# Mutating an antibody Fv against a Mucilaginibacter lipocalin-like domain-containing protein

Target, a lipocalin-like domain-containing protein from Mucilaginibacter: MKTILKIILLPISLWTACTSNKTTGFTPGTYVNHAESTYSVADDTLKISADYQITRRTTYHRTNGQPKHLTKHFTGVWDENKQVLTLTQTGTVLLFRPAEKTLLLGNSIYRKIN

Starting Fv, numbered sequentially along each chain: VH: QVHLVQSGAEVKEPGSSVTVSCKASGGIVGLFQISWVRQAPGQGLEWMGGITLITGKTTSAQRFQGRVTFTADESTTTVYMDLSSLRSDDTAVYYCARMGLRVDPHHPFSDSYVLDSWGQGTLVTVSS VL: EIVMTQSPATLSLSSGERATLSCRASRSIEEYLAWYQQKPGQAPRLLIYDASRRATGFSARFAGSGSGTEFTLTISSLQSEDSAIYYCQQNYENLLITFGQGTKVEIK

Structure prediction before any mutation:
Amino acid sequence: MKTILKIILLPISLWTACTSNKTTGFTPGTYVNHAESTYSVADDTLKISADYQITRRTTYHRTNGQPKHLTKHFTGVWDENKQVLTLTQTGTVLLFRPAEKTLLLGNSIYRKIN
Amino acid sequence: QVHLVQSGAEVKEPGSSVTVSCKASGGIVGLFQISWVRQAPGQGLEWMGGITLITGKTTSAQRFQGRVTFTADESTTTVYMDLSSLRSDDTAVYYCARMGLRVDPHHPFSDSYVLDSWGQGTLVTVSS
Amino acid sequence: EIVMTQSPATLSLSSGERATLSCRASRSIEEYLAWYQQKPGQAPRLLIYDASRRATGFSARFAGSGSGTEFTLTISSLQSEDSAIYYCQQNYENLLITFGQGTKVEIK
Repeated sequence: MKTILKIILLPISLWTACTSNKTTGFTPGTYVNHAESTYSVADDTLKISADYQITRRTTYHRTNGQPKHLTKHFTGVWDENKQVLTLTQTGTVLLFRPAEKTLLLGNSIYRKIN
Repeated sequence: QVHLVQSGAEVKEPGSSVTVSCKASGGIVGLFQISWVRQAPGQGLEWMGGITLITGKTTSAQRFQGRVTFTADESTTTVYMDLSSLRSDDTAVYYCARMGLRVDPHHPFSDSYVLDSWGQGTLVTVSS
Repeated sequence: EIVMTQSPATLSLSSGERATLSCRASRSIEEYLAWYQQKPGQAPRLLIYDASRRATGFSARFAGSGSGTEFTLTISSLQSEDSAIYYCQQNYENLLITFGQGTKVEIK
């Protein structure tokens, strides 16, 4: 059984601990995923601003095809306790894992690169 | 792989309520909505709404608003559908299903929300 | 609300024949269409997503096509195990999905 409840990191609060080791500022940044198969190669980038605006850029090509590029923009609502960003346009949930320096989108893992 | 296991069949009187549970295991469930779809005998599929486990956010189809409530227990990875003011035409098999985002290496442009894992179904019979 | 209309209601064909199932949306849904297969006594199974992408576990005999308002599911050489009801489903309006009424495919 996947321990989905254990994916949720403990809440990090500036107001309760007065700590400098909190994950404040982790979420803004650039996150990447690379995927390939016998059919295609895709590079996907999520750029997340400090005000939780999201730009998704995907470069995709079939094995014998020309590259295609897609850019989409989303607005996110941040939940500090759950470590999730919910995209208002779609209801999509991004789960952030600061300790692993990643986020989860569906079944895909995106690594933070800056 | 996600497995969805539902509670057993129910026989109910008109005007009462029913709660059907759906326990998730074997996968990543919290990021996805668990949707509910019903099917009356000999009829098609009818989407009722659902709940996202990690956020607790719900959606309901307009025709069920006021009668259906979705809740979740994160500690047991279980969601619940409560349908009130039952009528004989609420007799149906009720399915839970994971409404997932298909993001895979074969189809990187897809933002398809599809019901990719289904529970076994729960028959609710409302006596006339 | 986006209404999905399937035709025909029932499709009776011989083994080995080509089955063609239609699904029409009341307004453009681009390619946000899925197909499900439901055998008697079973839950539905995801068959096609994004109009044309086949789900894992289904034969290449199943093909989906279309965009906008008109969509087709084709079974190129009908087998006995393909007897089922097939449903189309739109997800163009995220979190507000609707199904077609279904097409029953049966072997004569």

All structures and binding effects here were inferred by computation, not measured.

## 1. Heavy Ile28, Lys57 and Arg102

A variant with leucine in place of heavy Ile28, phenylalanine in place of heavy Lys57 and isoleucine in place of heavy Arg102 was predicted to bind more strongly than the starting Fv, and became the baseline.

Heavy Lys57 had only brushed target Thr86, whereas phenylalanine lay against target Thr90 and Gly91, a plausible seat for a flat ring. Heavy Leu28 grazed target Leu104, and heavy position 102 made no lasting contact either way. The binder also shifted, so no single mutation could be credited.

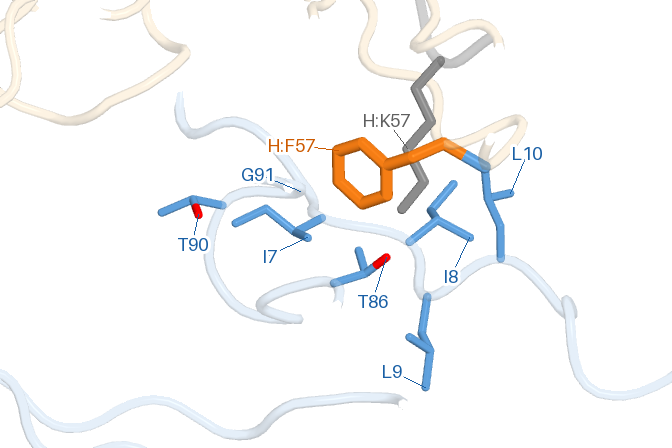
Phenylalanine (orange) in place of heavy Lys57 (gray), with target residues including Thr86, Thr90 and Gly91 in blue. Only one of the repeated predictions is pictured each time, with dashes for its possible hydrogen bonds; only those that persist from model to model count as bonds in the text.

## 2. Light Asn94

Tyrosine in place of light Asn94 was computed to be affinity-neutral, and the baseline stood. Both side chains rested on target Thr90, so although the binder moved, the larger ring found no new partner.

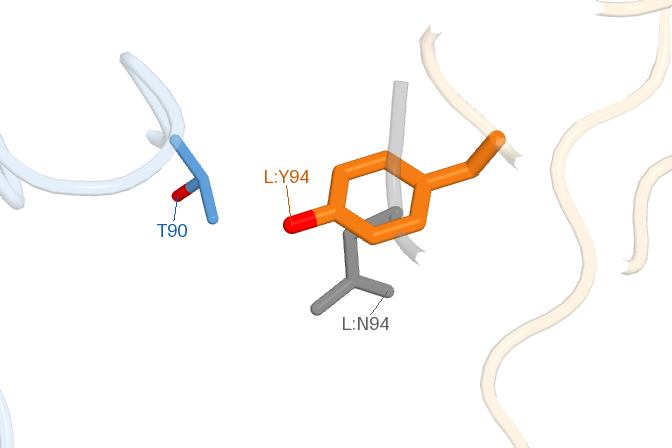
Tyrosine in place of light Asn94, beside target Thr90.

## 3. Heavy Pro108 and Phe109

With glycine in place of heavy Pro108 and proline in place of heavy Phe109, the variant was expected to bind less avidly than the baseline, and was dropped.

Heavy Pro108 had leaned on target Tyr60, which glycine merely skimmed. Heavy Phe109 had covered target Lys68, His69 and Leu70; its replacement met target Arg56, Leu70 and Lys72, with a backbone hydrogen bond to that arginine. Lost ring packing and a looser loop may have outweighed this bond.

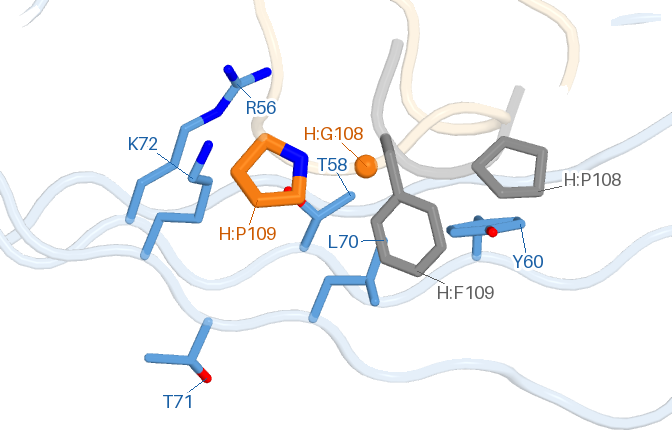
Glycine in place of heavy Pro108 and proline in place of heavy Phe109, near target Arg56, Tyr60 and Leu70, with the old binder overlaid on the new pose.

## 4. Heavy Thr58

With leucine in place of heavy Thr58, predicted binding remained comparable, and threonine stayed. Neither residue consistently reached the target, so the added hydrophobic surface apparently went unused.

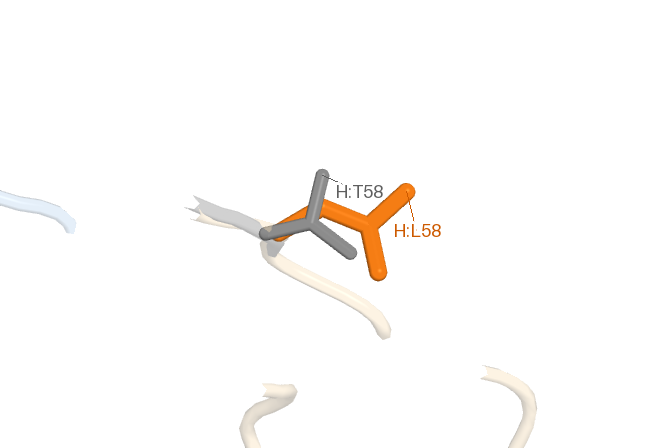
Leucine in place of heavy Thr58, with no target residue near enough to show.

## 5. Heavy Phe32

Relative to the baseline, asparagine in place of heavy Phe32 made the modelled interaction weaker, and was not kept. The ring had sat against target Gly106, where the lack of a side chain can let an aromatic face approach the backbone. The small, polar asparagine lost that contact. The binder shifted, and heavy Leu101 came off the same glycine.

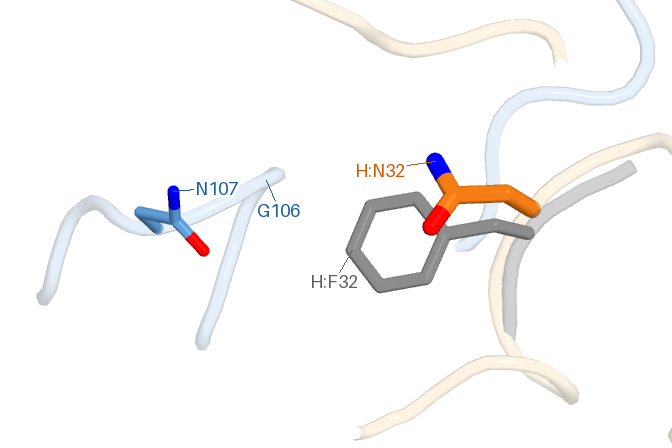
Asparagine in place of heavy Phe32, with target Gly106 and Asn107.

## 6. Heavy Thr55 and Leu101

Built from the baseline, the variant with histidine in place of heavy Thr55 and tyrosine in place of heavy Leu101 was by far the weaker predicted binder, and was discarded.

Heavy Thr55 had lightly touched target Thr86 and Val93, while heavy Leu101 nestled against target Leu105 and Gly106. Either larger residue might have crowded the interface, but the variant could not be placed reliably enough to tell.

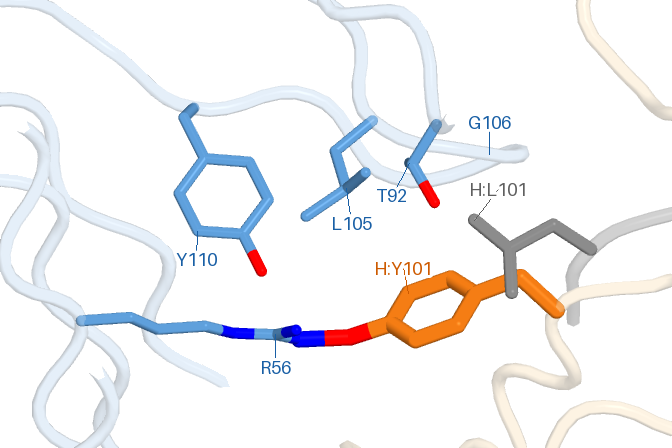
Tyrosine in place of heavy Leu101, with target Arg56, Thr92, Leu105, Gly106 and Tyr110.

## 7. Heavy His106 and light Glu31

Leucine in place of heavy His106 plus serine in place of light Glu31 was computed to enhance affinity, and both entered the baseline.

Histidine had contacted target Ala35, Glu36 and Ser37 and hydrogen-bonded to target Ser40. Leucine fitted against target Ala35, Glu36, Ser40 and Val41, suggesting that nonpolar packing suited this patch. Heavy Leu101 also gained a backbone hydrogen bond with target Asn107, and heavy Pro105 reached target Asn33. Light position 31 had no stable contact before or after, though an indirect contribution remained possible.

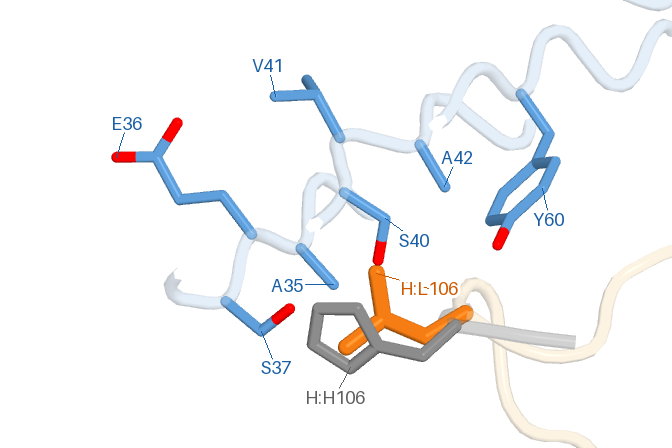
Leucine in place of heavy His106, with target Ala35, Glu36, Ser37, Ser40 and Val41.

## 8. Heavy Leu31, Ile54 and Leu101

The variant with lysine in place of heavy Leu31, proline in place of heavy Ile54 and isoleucine in place of heavy Leu101 was expected to bind far less avidly, leaving the baseline unchanged.

No dependable complex emerged, so explanations were guesses. Lysine put charge where leucine had met target Val93 and Leu95. Proline could have disturbed the backbone hydrogen bond to target Lys82, and beta-branched isoleucine the one to target Asn107.

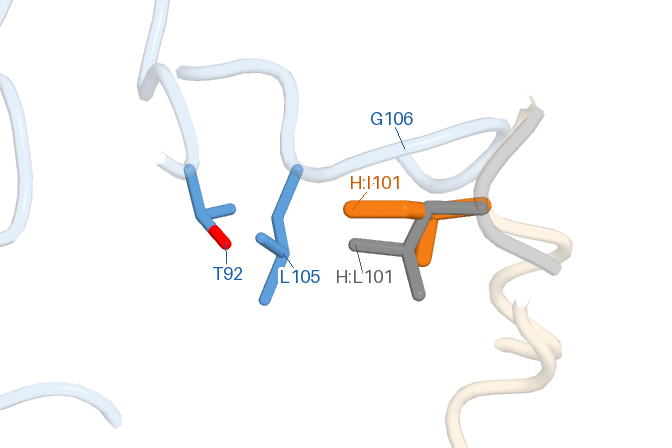
Isoleucine in place of heavy Leu101, overlaid on the earlier pose, with target Thr92, Leu105 and Gly106.

## 9. Heavy Tyr113

With histidine in place of heavy Tyr113, modelled binding stayed about level, and tyrosine was retained. The shorter histidine lost the hydrogen bond to target Thr92 and found no substitute, suggesting that this bond contributed little.

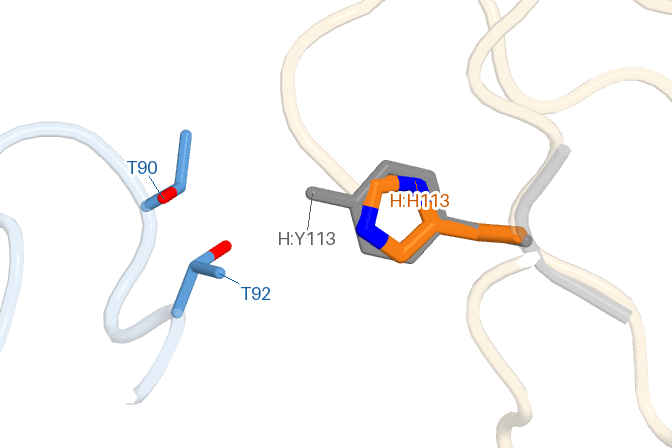
Histidine in place of heavy Tyr113, with target Thr90 and Thr92.

## 10. Heavy Leu31, Thr55 and Leu101

Isoleucine in place of heavy Leu31, arginine in place of heavy Thr55 and alanine in place of heavy Leu101 made the predicted interaction far weaker, and the baseline stood.

Again there was no trustworthy placement to inspect. Alanine would have removed most of the side chain facing target Leu105 and Gly106, while arginine added bulk and charge near target Val93. All three unplaceable variants had replaced heavy Leu101, making it a suspect, though never an isolated one.

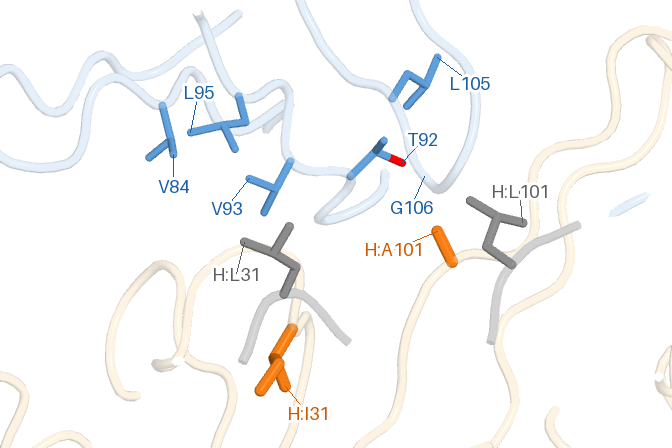
Alanine in place of heavy Leu101 and isoleucine in place of heavy Leu31, with target Val93, Leu95, Leu105 and Gly106.

## 11. Heavy Asp111

The variant carrying arginine in place of heavy Asp111 was a much weaker predicted binder than the baseline, and was set aside. Aspartate had formed a salt bridge with target Arg56, whereas the new arginine found no regular partner. Charge reversal was the likely cause, and heavy Leu101 also lost its backbone bond to target Asn107.

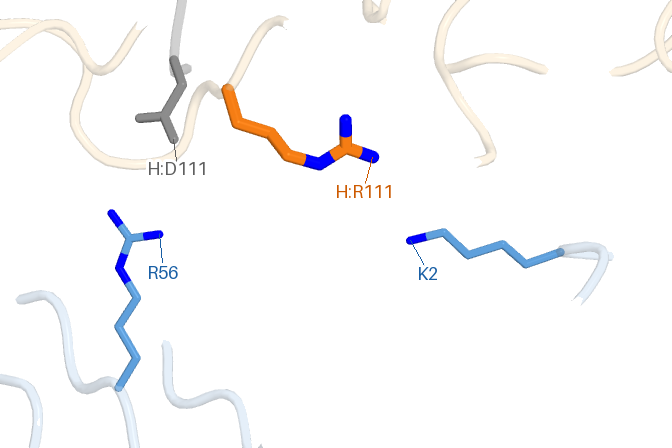
Arginine in place of heavy Asp111, with target Lys2 and Arg56.

## 12. Heavy Leu31

Alone, isoleucine in place of heavy Leu31 was modelled as affinity-enhancing, and joined the baseline. It kept the contact with target Val93 but gave up target Leu95, while light Asn94 picked up target Thr90. These contacts did not clearly explain the gain, but the result pointed to the other two mutations as the trouble in variant 10.

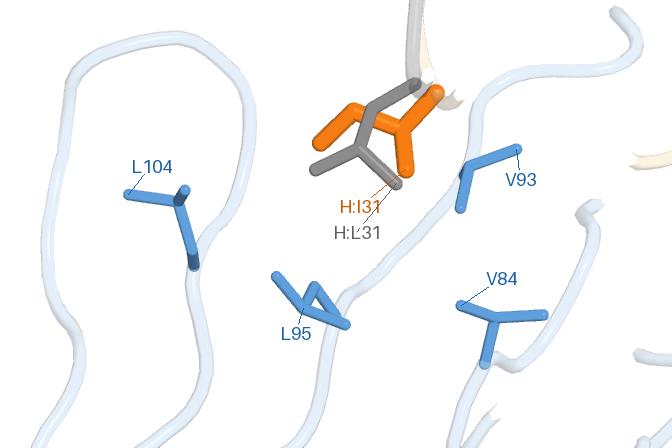
Isoleucine in place of heavy Leu31, with target Val84, Val93, Leu95 and Leu104.

## 13. Heavy Ile31, Pro108 and Tyr113

With phenylalanine in place of heavy Ile31, arginine in place of heavy Pro108 and asparagine in place of heavy Tyr113, the variant was expected to bind much less avidly than the baseline, and was rejected.

Phenylalanine still met target Val93, adding a backbone hydrogen bond, and asparagine traded the bond to target Thr92 for contact with target Thr90. Arginine replaced packing against target Tyr60 with a positive charge near target Arg56. Repulsion was a plausible cause, but the binder also shifted, taking heavy Phe32 and Leu101 off target Gly106.

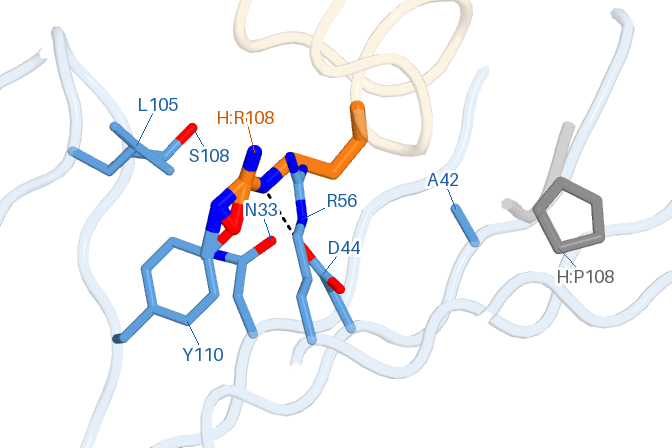
Arginine in place of heavy Pro108, near target Ala42, Asp44 and Arg56, with the old binder overlaid on the new pose.

## 14. Heavy Pro105

With tyrosine in place of heavy Pro105, predicted binding deteriorated sharply, so proline stayed. Proline had contacted target Asn33 and Ala35; tyrosine kept only the latter. The binder moved, losing backbone hydrogen bonds from heavy Leu101 to target Asn107 and from heavy Val103 to target Asn107 and Ser108. Proline's rigidity had probably held the loop in register.

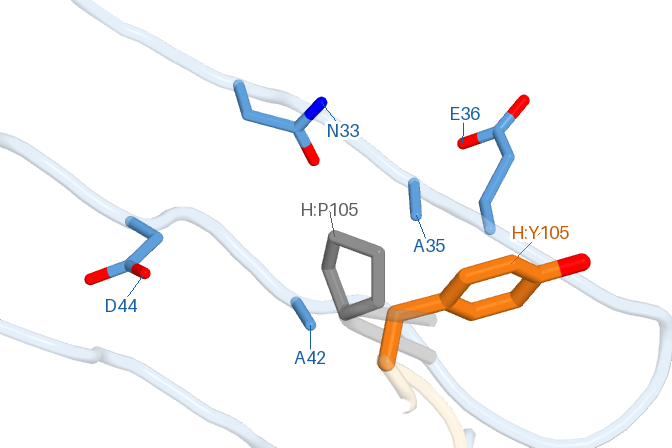
Tyrosine in place of heavy Pro105, with target Asn33, Ala35, Glu36, Ala42 and Asp44.

## What the predictions favored

Variant 12 was best overall, with far better predicted binding than the start and a moderately confident interface. It carried heavy Leu28, Ile31, Phe57, Ile102 and Leu106, plus light Ser31.

Final sequence: VH: QVHLVQSGAEVKEPGSSVTVSCKASGGLVGIFQISWVRQAPGQGLEWMGGITLITGFTTSAQRFQGRVTFTADESTTTVYMDLSSLRSDDTAVYYCARMGLIVDPLHPFSDSYVLDSWGQGTLVTVSS VL: EIVMTQSPATLSLSSGERATLSCRASRSIESYLAWYQQKPGQAPRLLIYDASRRATGFSARFAGSGSGTEFTLTISSLQSEDSAIYYCQQNYENLLITFGQGTKVEIK

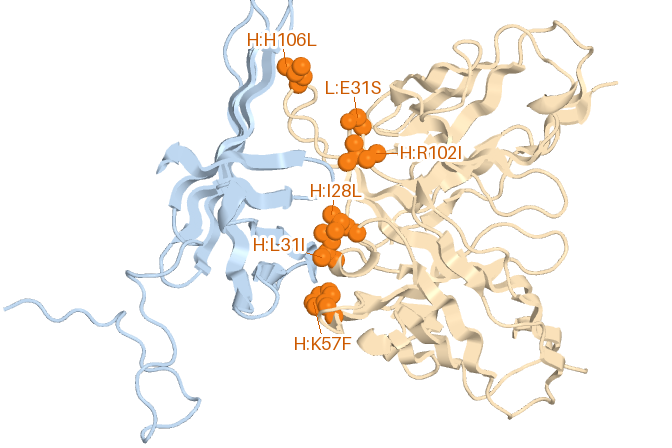
The final complex, with the target pale blue, the binder pale orange and side chains changed from the start as orange spheres.

The heavy chain carried most of the interface. In single-mutation comparisons, the predictions favored heavy Ile31 against target Val93, aromatic heavy Phe32 over target Gly106, rigid heavy Pro105 beside target Asn33 and Ala35, and acidic heavy Asp111 opposite target Arg56.

Combined mutations lent less certain support to aromatic heavy Phe57 at target Thr90 and Gly91, aliphatic heavy Leu101 and Leu106 at target Leu105 and Val41 respectively, and the rings of heavy Pro108 and Phe109 around target Tyr60 and Leu70. Heavy positions 58 and 113 and light position 94 each tolerated a substitution without benefit.

The predictions argued against putting positive charge near target Arg56, uncovering target Gly106, or disturbing the third heavy-chain loop's backbone hydrogen bonds to target Asn107 and Ser108.